The binder covers a patch of a SnoaL-like domain-containing protein from Actinomycetes where a helix near the N-terminus lies beside a strand. The helix presents a mixture of small, polar and charged side chains, and the strand contributes several hydrophobic ones. All structures and outcomes described here are computed predictions, plausible but unverified by experiment.

The target sequence is: MPRTPQAVFADHGNRLGTGNLDLISQNYTEDAVLITPEGVLRGRQGVKDGIGRLLADLPDADWQLTPQFAGNVLFLQWTATSATHQATDGVDTFVFRDGLISAQTVRYTLTPRTA

The starting design, a 63-residue minibinder, is: MKKTPYEVASEIAEKYAEQGIILIFTFSPDGKTIGLKIVLNASPELKEKIFKETKEEVEKIKQ

Computed backbone of the complex, before any changes:
Amino acid sequence: MPRTPQAVFADHGNRLGTGNLDLISQNYTEDAVLITPEGVLRGRQGVKDGIGRLLADLPDADWQLTPQFAGNVLFLQWTATSATHQATDGVDTFVFRDGLISAQTVRYTLTPRTA
Amino acid sequence: MKKTPYEVASEIAEKYAEQGIILIFTFSPDGKTIGLKIVLNASPELKEKIFKETKEEVEKIKQ
């Protein structure tokens, strides 16, 4: 039986905590797409590029998550606060297939903290 | 066959996620210590039990 979307999402959060982009990308399908306001990033390398940018924007961030699951789709609202920057409007959609992430949208606005 | 704290936490997170409980942990820079960062859909009692279980399992791999 493939992992549930909930299990895959929890694993995604835990892999993000390691900062290891190879480990993070292996939780996605080989044909995955990561869709951002700047464009579409494809495959596991695209995932590493996009997630790498997120982690660089918000290093060691304190996160708050509000997930809503519907079948193989997750709508995630989030906030993240790092030492220097924050995102208060984070929204992702995840699509799961065969116990992996097959598609993700990511949108957030990066702002200085206490500016 | 020695597991890392990440692998222990990941196995525990997967077990509870099948029950609809989301566990996301923090890991020390050296990867040897673990904290519980996010818990969703669990009572305070269950949260405490899970954290204790996780710390016990991590201690076992240090042996």

The binder meets this surface with its first helix and its first two strands. Each candidate makes one substitution in the running best, which at the outset is the starting design, and a substitution is carried forward only if it improves predicted binding.

## Candidate 1: position 22

Glutamate goes in place of Ile22, a residue of the binder's first strand that rests against target Gln6 and Phe9. Benchmarked against the running best, the variant ranks far lower for predicted binding. No reliable bound structure emerges. The likely difficulty is that a carboxylate pays to shed water beside an aromatic ring and cannot replace isoleucine's hydrophobic contact.

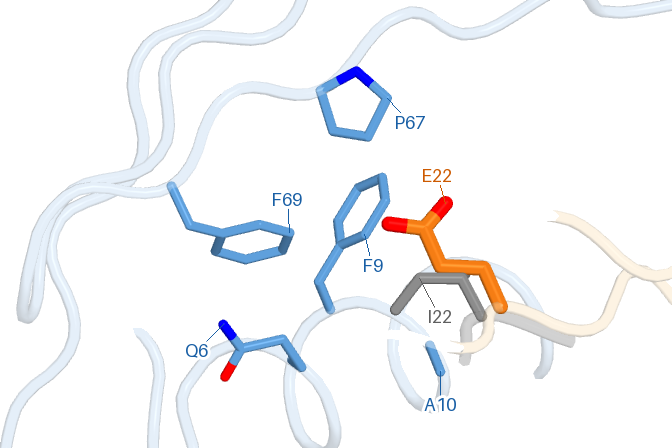
Glutamate (orange) in place of Ile22 (gray), overlaid on the earlier design's pose, with target Gln6, Phe9, Ala10, Pro67 and Phe69 in blue. Here and below, any dashes link polar atoms that lie close in one sampled model; the text goes by what most predictions agree on, which may be fewer bonds.

## Candidate 2: position 27

Arginine takes the place of Phe27, which grazes target Asn14 and Gly17 from the first strand. This substitution is expected to lower affinity. The binder's placement becomes uncertain, so we can only infer that a flat, nonpolar ring suits this spot better than a flexible, polar chain.

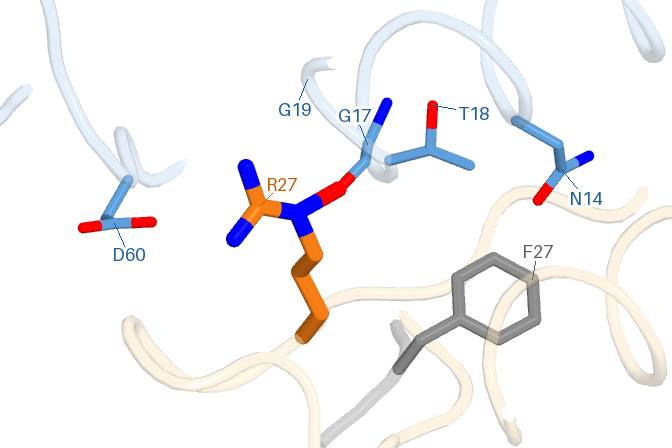
Arginine in place of Phe27, with target Asn14, Gly17, Thr18, Gly19 and Asp60.

## Candidate 3: position 24

This candidate has leucine in place of Ile24, the first-strand residue lying against target Gly13. It is predicted to bind less strongly, and its contacts cannot be assigned with confidence. Glycine has no side chain and leaves a shallow hollow on a helix, which isoleucine may fit more closely than its differently branched isomer.

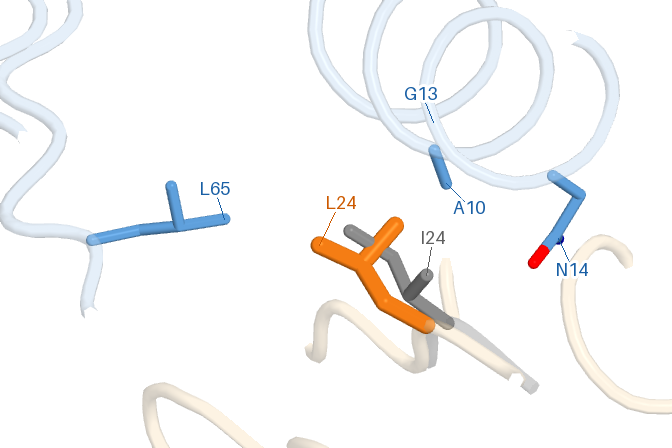
Leucine in place of Ile24, with target Ala10, Gly13, Asn14 and Leu65.

## Candidate 4: position 6

Asparagine goes in place of Tyr6 in the binder's first helix. The tyrosine hydrogen-bonds to target Asp11 and Arg15 and lies against Asn14, Arg15, Thr18 and Leu23 of the target. With asparagine introduced, binding is predicted to weaken. The new complex is poorly defined. Asparagine can form hydrogen bonds, but is probably too short to reach the same partners or cover the same surface.

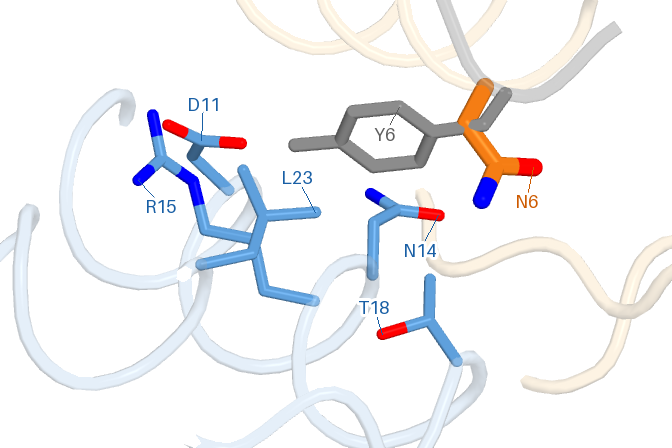
Asparagine in place of Tyr6, with target Asp11, Asn14, Arg15, Thr18 and Leu23.

## Candidate 5: position 24

We return to the contact with target Gly13, now with valine in place of Ile24. Following this substitution, the modelled complex shows impaired binding and has no dependable geometry. Valine keeps isoleucine's branching but lacks one carbon, whereas leucine keeps the size and moves the branch. Together they suggest that both length and shape matter.

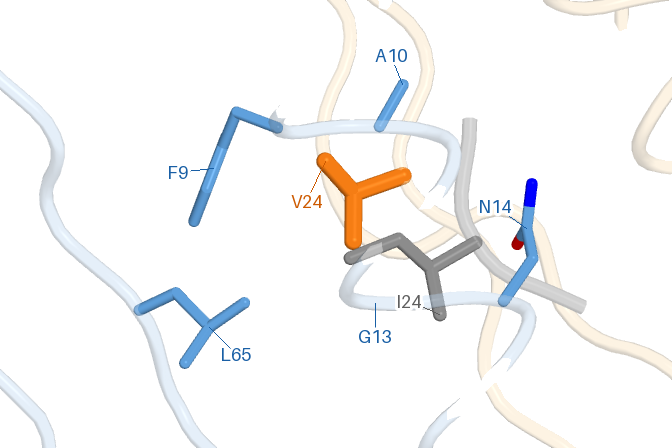
Valine in place of Ile24, with target Phe9, Ala10, Gly13, Asn14 and Leu65.

## Candidate 6: position 14

Valine takes the place of Glu14, which leans on target Arg3 from the first helix. The expected effect on affinity is detrimental. The new contacts are uncertain, but two costs are plausible: a negative charge disappears from beside an arginine, and valine, branched at its beta carbon, is less comfortable in a helix.

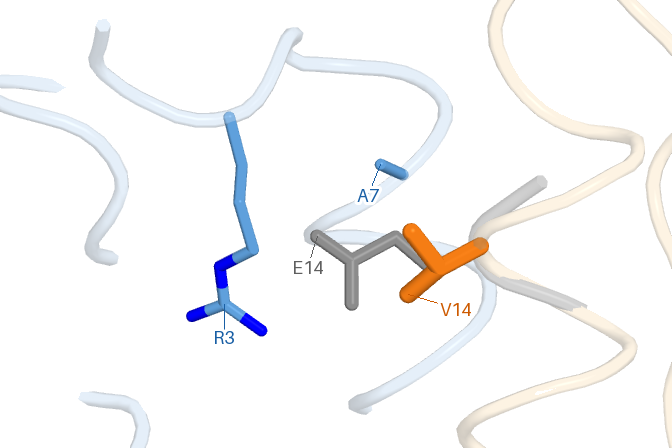
Valine in place of Glu14, with target Arg3 and Ala7.

## Candidate 7: position 27

Glutamine goes in place of Phe27, the ring in light contact with target Asn14 and Gly17. Compared with the running best, this variant ranks lower for computed binding. It cannot be placed securely on the target. Since neutral glutamine and charged arginine both fall short, loss of the ring is a likelier cause than charge alone.

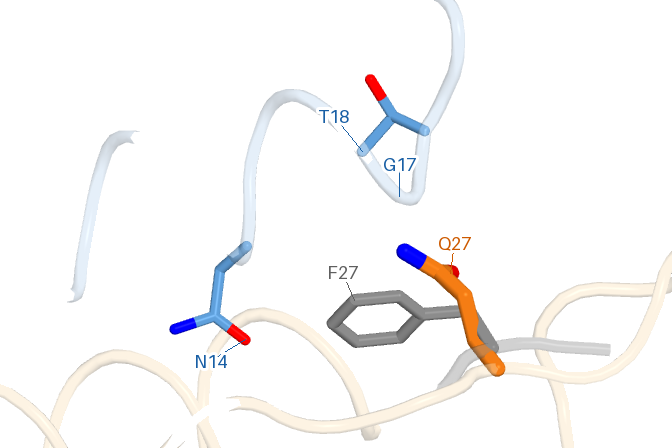
Glutamine in place of Phe27, with target Asn14, Gly17 and Thr18.

## Candidate 8: position 23

Here arginine stands in place of the binder's Leu23, a first-strand residue whose backbone hydrogen-bonds to target Asn14. The substitution is expected to lower affinity sharply, and it leaves the binding mode unresolved. Arginine offers the same backbone groups, so the cause may be indirect: leucine's side chain could hold the strand in position within the binder's own fold.

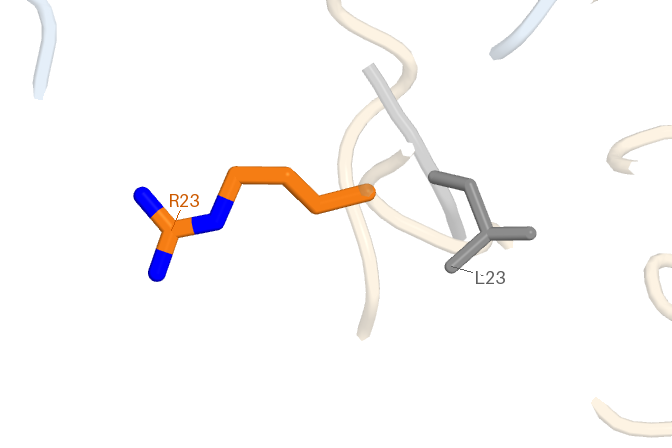
Arginine in place of binder Leu23, overlaid on the earlier design's pose.

## Candidate 9: position 13

Valine goes in place of Ala13, which only brushes target Asn14 from the first helix. The variant is expected to bind less strongly. There is no trustworthy structure to explain this, though the extra methyl groups may crowd their neighbors, and valine favors a helix less than alanine does.

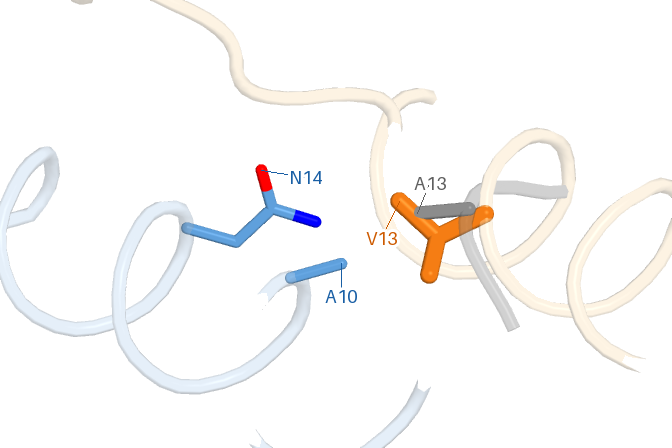
Valine in place of Ala13, with target Ala10 and Asn14.

## Candidate 10: position 40

On the binder's second strand, valine takes the place of Leu40, which sits against target Pro67. If this substitution is made, binding is predicted to weaken. Where the valine would sit is unclear, but its shorter side chain may struggle to reach the nonpolar proline ring.

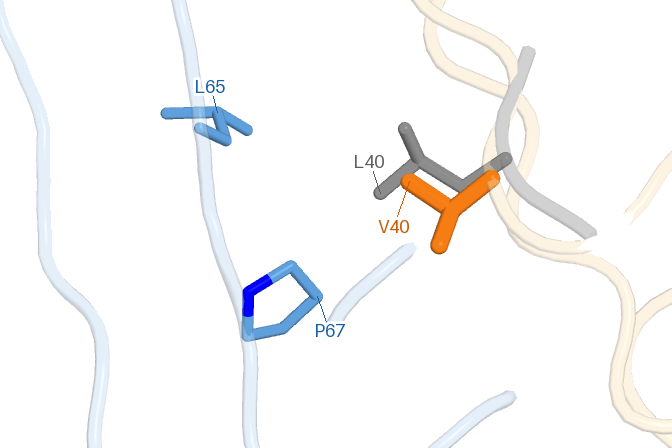
Valine in place of Leu40, with target Leu65 and Pro67.

## Candidate 11: position 17

Proline goes in place of Ala17, a first-helix residue tucked against target Gln6 and Ala7. Following the substitution, the computed complex shows severely impaired binding, with no well-defined arrangement of the partners. Proline lacks the amide hydrogen needed for helical hydrogen bonding, so it probably distorts the helix where it meets the target.

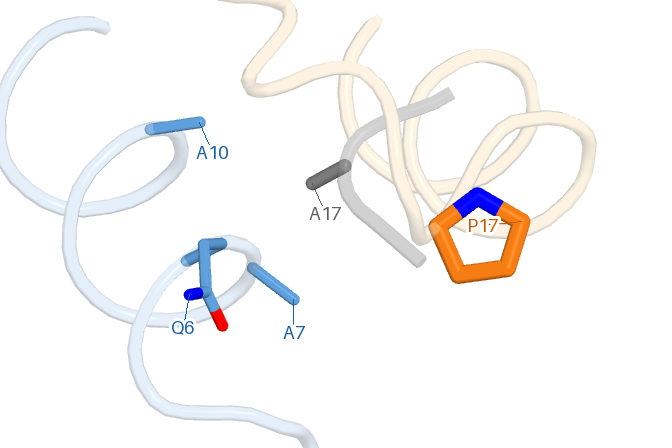
Proline in place of Ala17, overlaid on the earlier design's pose, with target Gln6, Ala7 and Ala10.

## Candidate 12: position 37

Serine takes the place of Lys37 on the second strand. The lysine hydrogen-bonds to the backbone of target Ala61 and lies against target Trp63. The predicted effect on affinity is strongly beneficial, and this candidate becomes the running best.

Ser37 makes no persistent contact with the target. Elsewhere, binder Ile22 gains contact with target Phe69, binder Glu14 leaves target Arg3, and binder Ala17 and Ile22 both leave target Gln6. These changes do not readily explain so large a gain. Perhaps removing a long, charged side chain lets the binder settle more favorably. A residue that makes contacts is not necessarily a residue that helps.

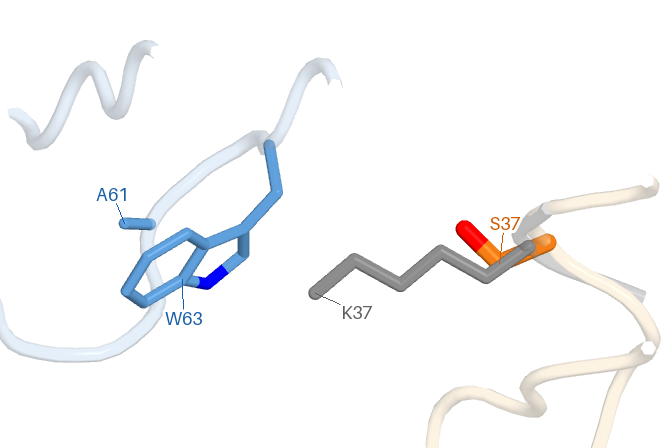
Serine in place of Lys37, with target Ala61 and Trp63.

## Candidate 13: position 23

With Ser37 retained, valine goes in place of binder Leu23, whose backbone bonds to target Asn14. Set against the running best, the variant ranks far lower for predicted binding. The hydrogen bond survives, so the contacts do not account for the loss. Taken with the arginine result, this suggests that leucine's particular size and shape support the strand.

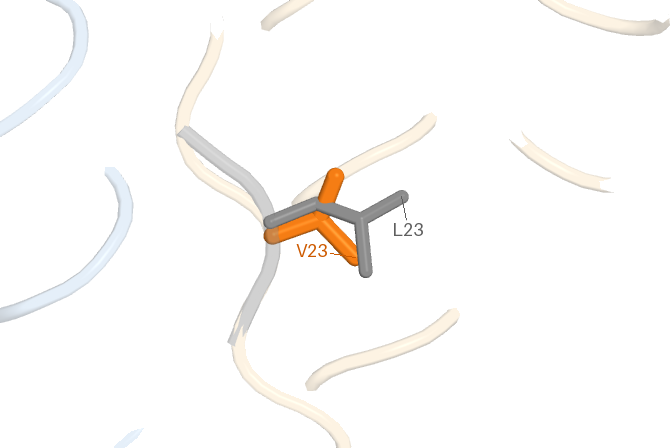
Valine in place of binder Leu23, with no target residue near enough to show.

## Candidate 14: position 22

Phenylalanine takes the place of Ile22, which now nestles among target Phe9, Ala10 and Phe69. This is expected to lower affinity greatly, and no convincing bound arrangement is found. The ring is probably too bulky or too rigid for the space, so hydrophobicity alone appears insufficient.

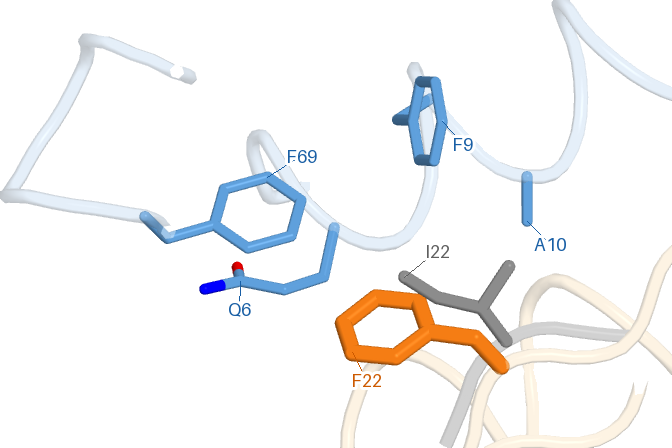
Phenylalanine in place of Ile22, with target Gln6, Phe9, Ala10 and Phe69.

## Candidate 15: position 26

Lysine goes in place of Thr26, a first-strand residue with no lasting target contact. The variant is predicted to bind more strongly, and it becomes the running best, carrying both Lys26 and Ser37.

Lys26 forms a salt bridge with target Asp62 and hydrogen-bonds to the backbone of target Asp60 and Ala61. Binder Ile22 also regains target Gln6, and binder Ile38 picks up target Trp63. The likely explanation is that lysine has the reach threonine lacks, delivering a positive, hydrogen-bond-donating group to an acidic stretch of the target.

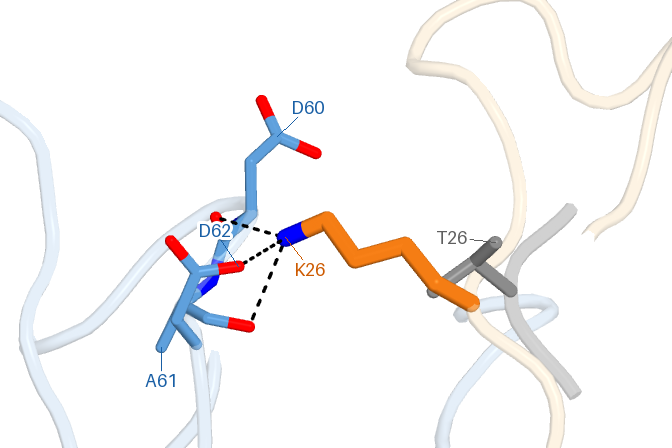
Lysine in place of Thr26, with target Asp60, Ala61 and Asp62.

## Candidate 16: position 61

In the binder's second helix, valine takes the place of Ile61, which has no regular contact with the target. With valine introduced, binding is predicted to weaken greatly. Val61 likewise makes no stable contact, yet binder Phe27 loses its hold on target Asn14, Gly17 and Thr18. A small change in the binder's internal packing may therefore be passed on to the interface.

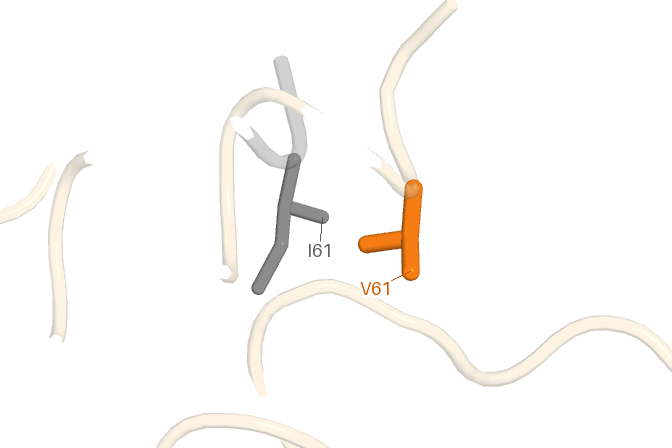
Valine in place of Ile61, with no target residue near enough to show.

## Candidate 17: position 25

Threonine goes in place of Phe25, another first-strand residue whose backbone hydrogen-bonds to target Asn14. After this substitution, the modelled complex shows greatly impaired binding. Thr25 keeps that bond, but binder Leu23 loses its own bond to the same asparagine. Binder Leu40 also parts from target Leu65, while binder Ile24 gains target Ala10. The large ring plausibly braces the binder's sheet in a way that small, polar threonine cannot.

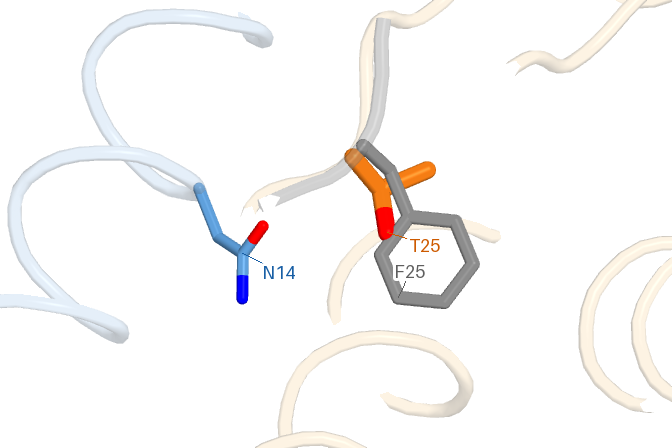
Threonine in place of Phe25, with target Asn14.

## Candidate 18: position 22

Glycine takes the place of Ile22, which in the running best contacts target Gln6, Phe9, Ala10 and Phe69. The expected effect on affinity is strongly detrimental.

Gly22 only skims target Gln6 and Ala10. Binder Ile24 gains target Phe9 and Ala10, and binder Leu40 also reaches that phenylalanine. However, binder Ala17 loses target Ala7, and Lys26 loses its hydrogen bonds to the target backbone. Removing the side chain probably leaves a gap and loosens the strand, for which the new contacts do not compensate.

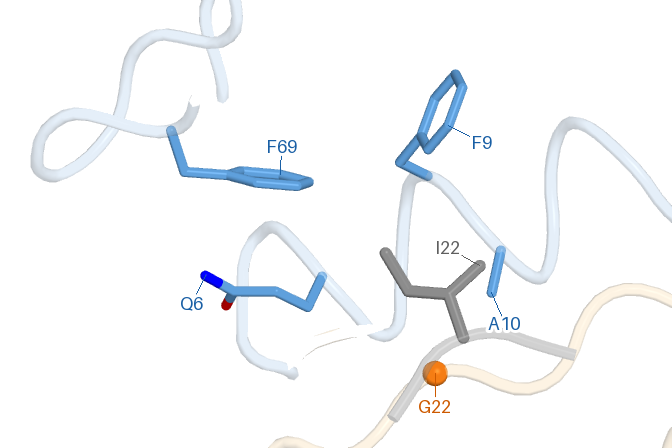
Glycine in place of Ile22, with target Gln6, Phe9, Ala10 and Phe69.

## The design and its interface

The best design overall is candidate 15, with serine in place of Lys37 and lysine in place of Thr26. It ranks far above the starting design for predicted binding, and its interface is modelled with confidence.

Its sequence is: MKKTPYEVASEIAEKYAEQGIILIFKFSPDGKTIGLSIVLNASPELKEKIFKETKEEVEKIKQ

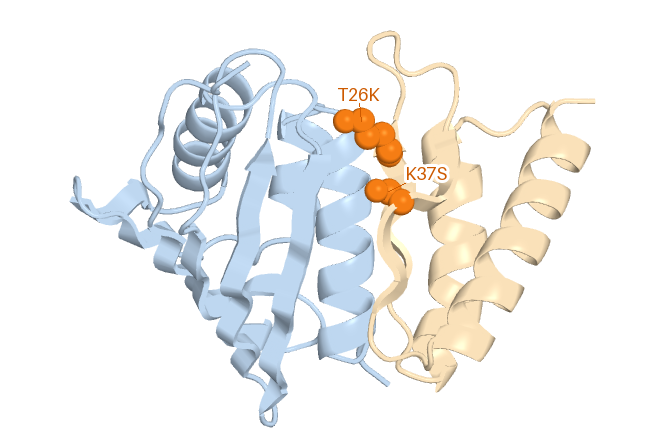
The whole final complex, with the target pale blue, the binder pale orange, and binder Lys26 and Ser37 as orange spheres.

Against this target, the predictions favor closely fitted hydrophobic side chains on the binder's strands. Isoleucine suits position 22, against target Gln6, Phe9, Ala10 and Phe69, and position 24, over target Gly13. An aromatic ring at 27 covers target Asn14, Gly17 and Thr18, while binder Ile38 and Leu40 together cover target Trp63, Leu65 and Pro67.

Around this center, they favor tyrosine at binder position 6, bonding to target Asp11 and Arg15, a long positive side chain at 26 for target Asp62, and a small serine at 37. On the first helix, alanine is preferred at 13 and 17, and glutamate over valine at 14. Target Asn14 bonds to the backbone of binder Leu23 and Phe25, whose side chains, like that of Ile61, appear to support the binding face indirectly.

The predictions argue against a negative charge, a large ring or glycine at 22, polar chains at 27, and proline at 17. They also discourage trimming the hydrophobic residues at 23, 24, 25, 40 and 61, even where the side chain makes no direct contact with the target.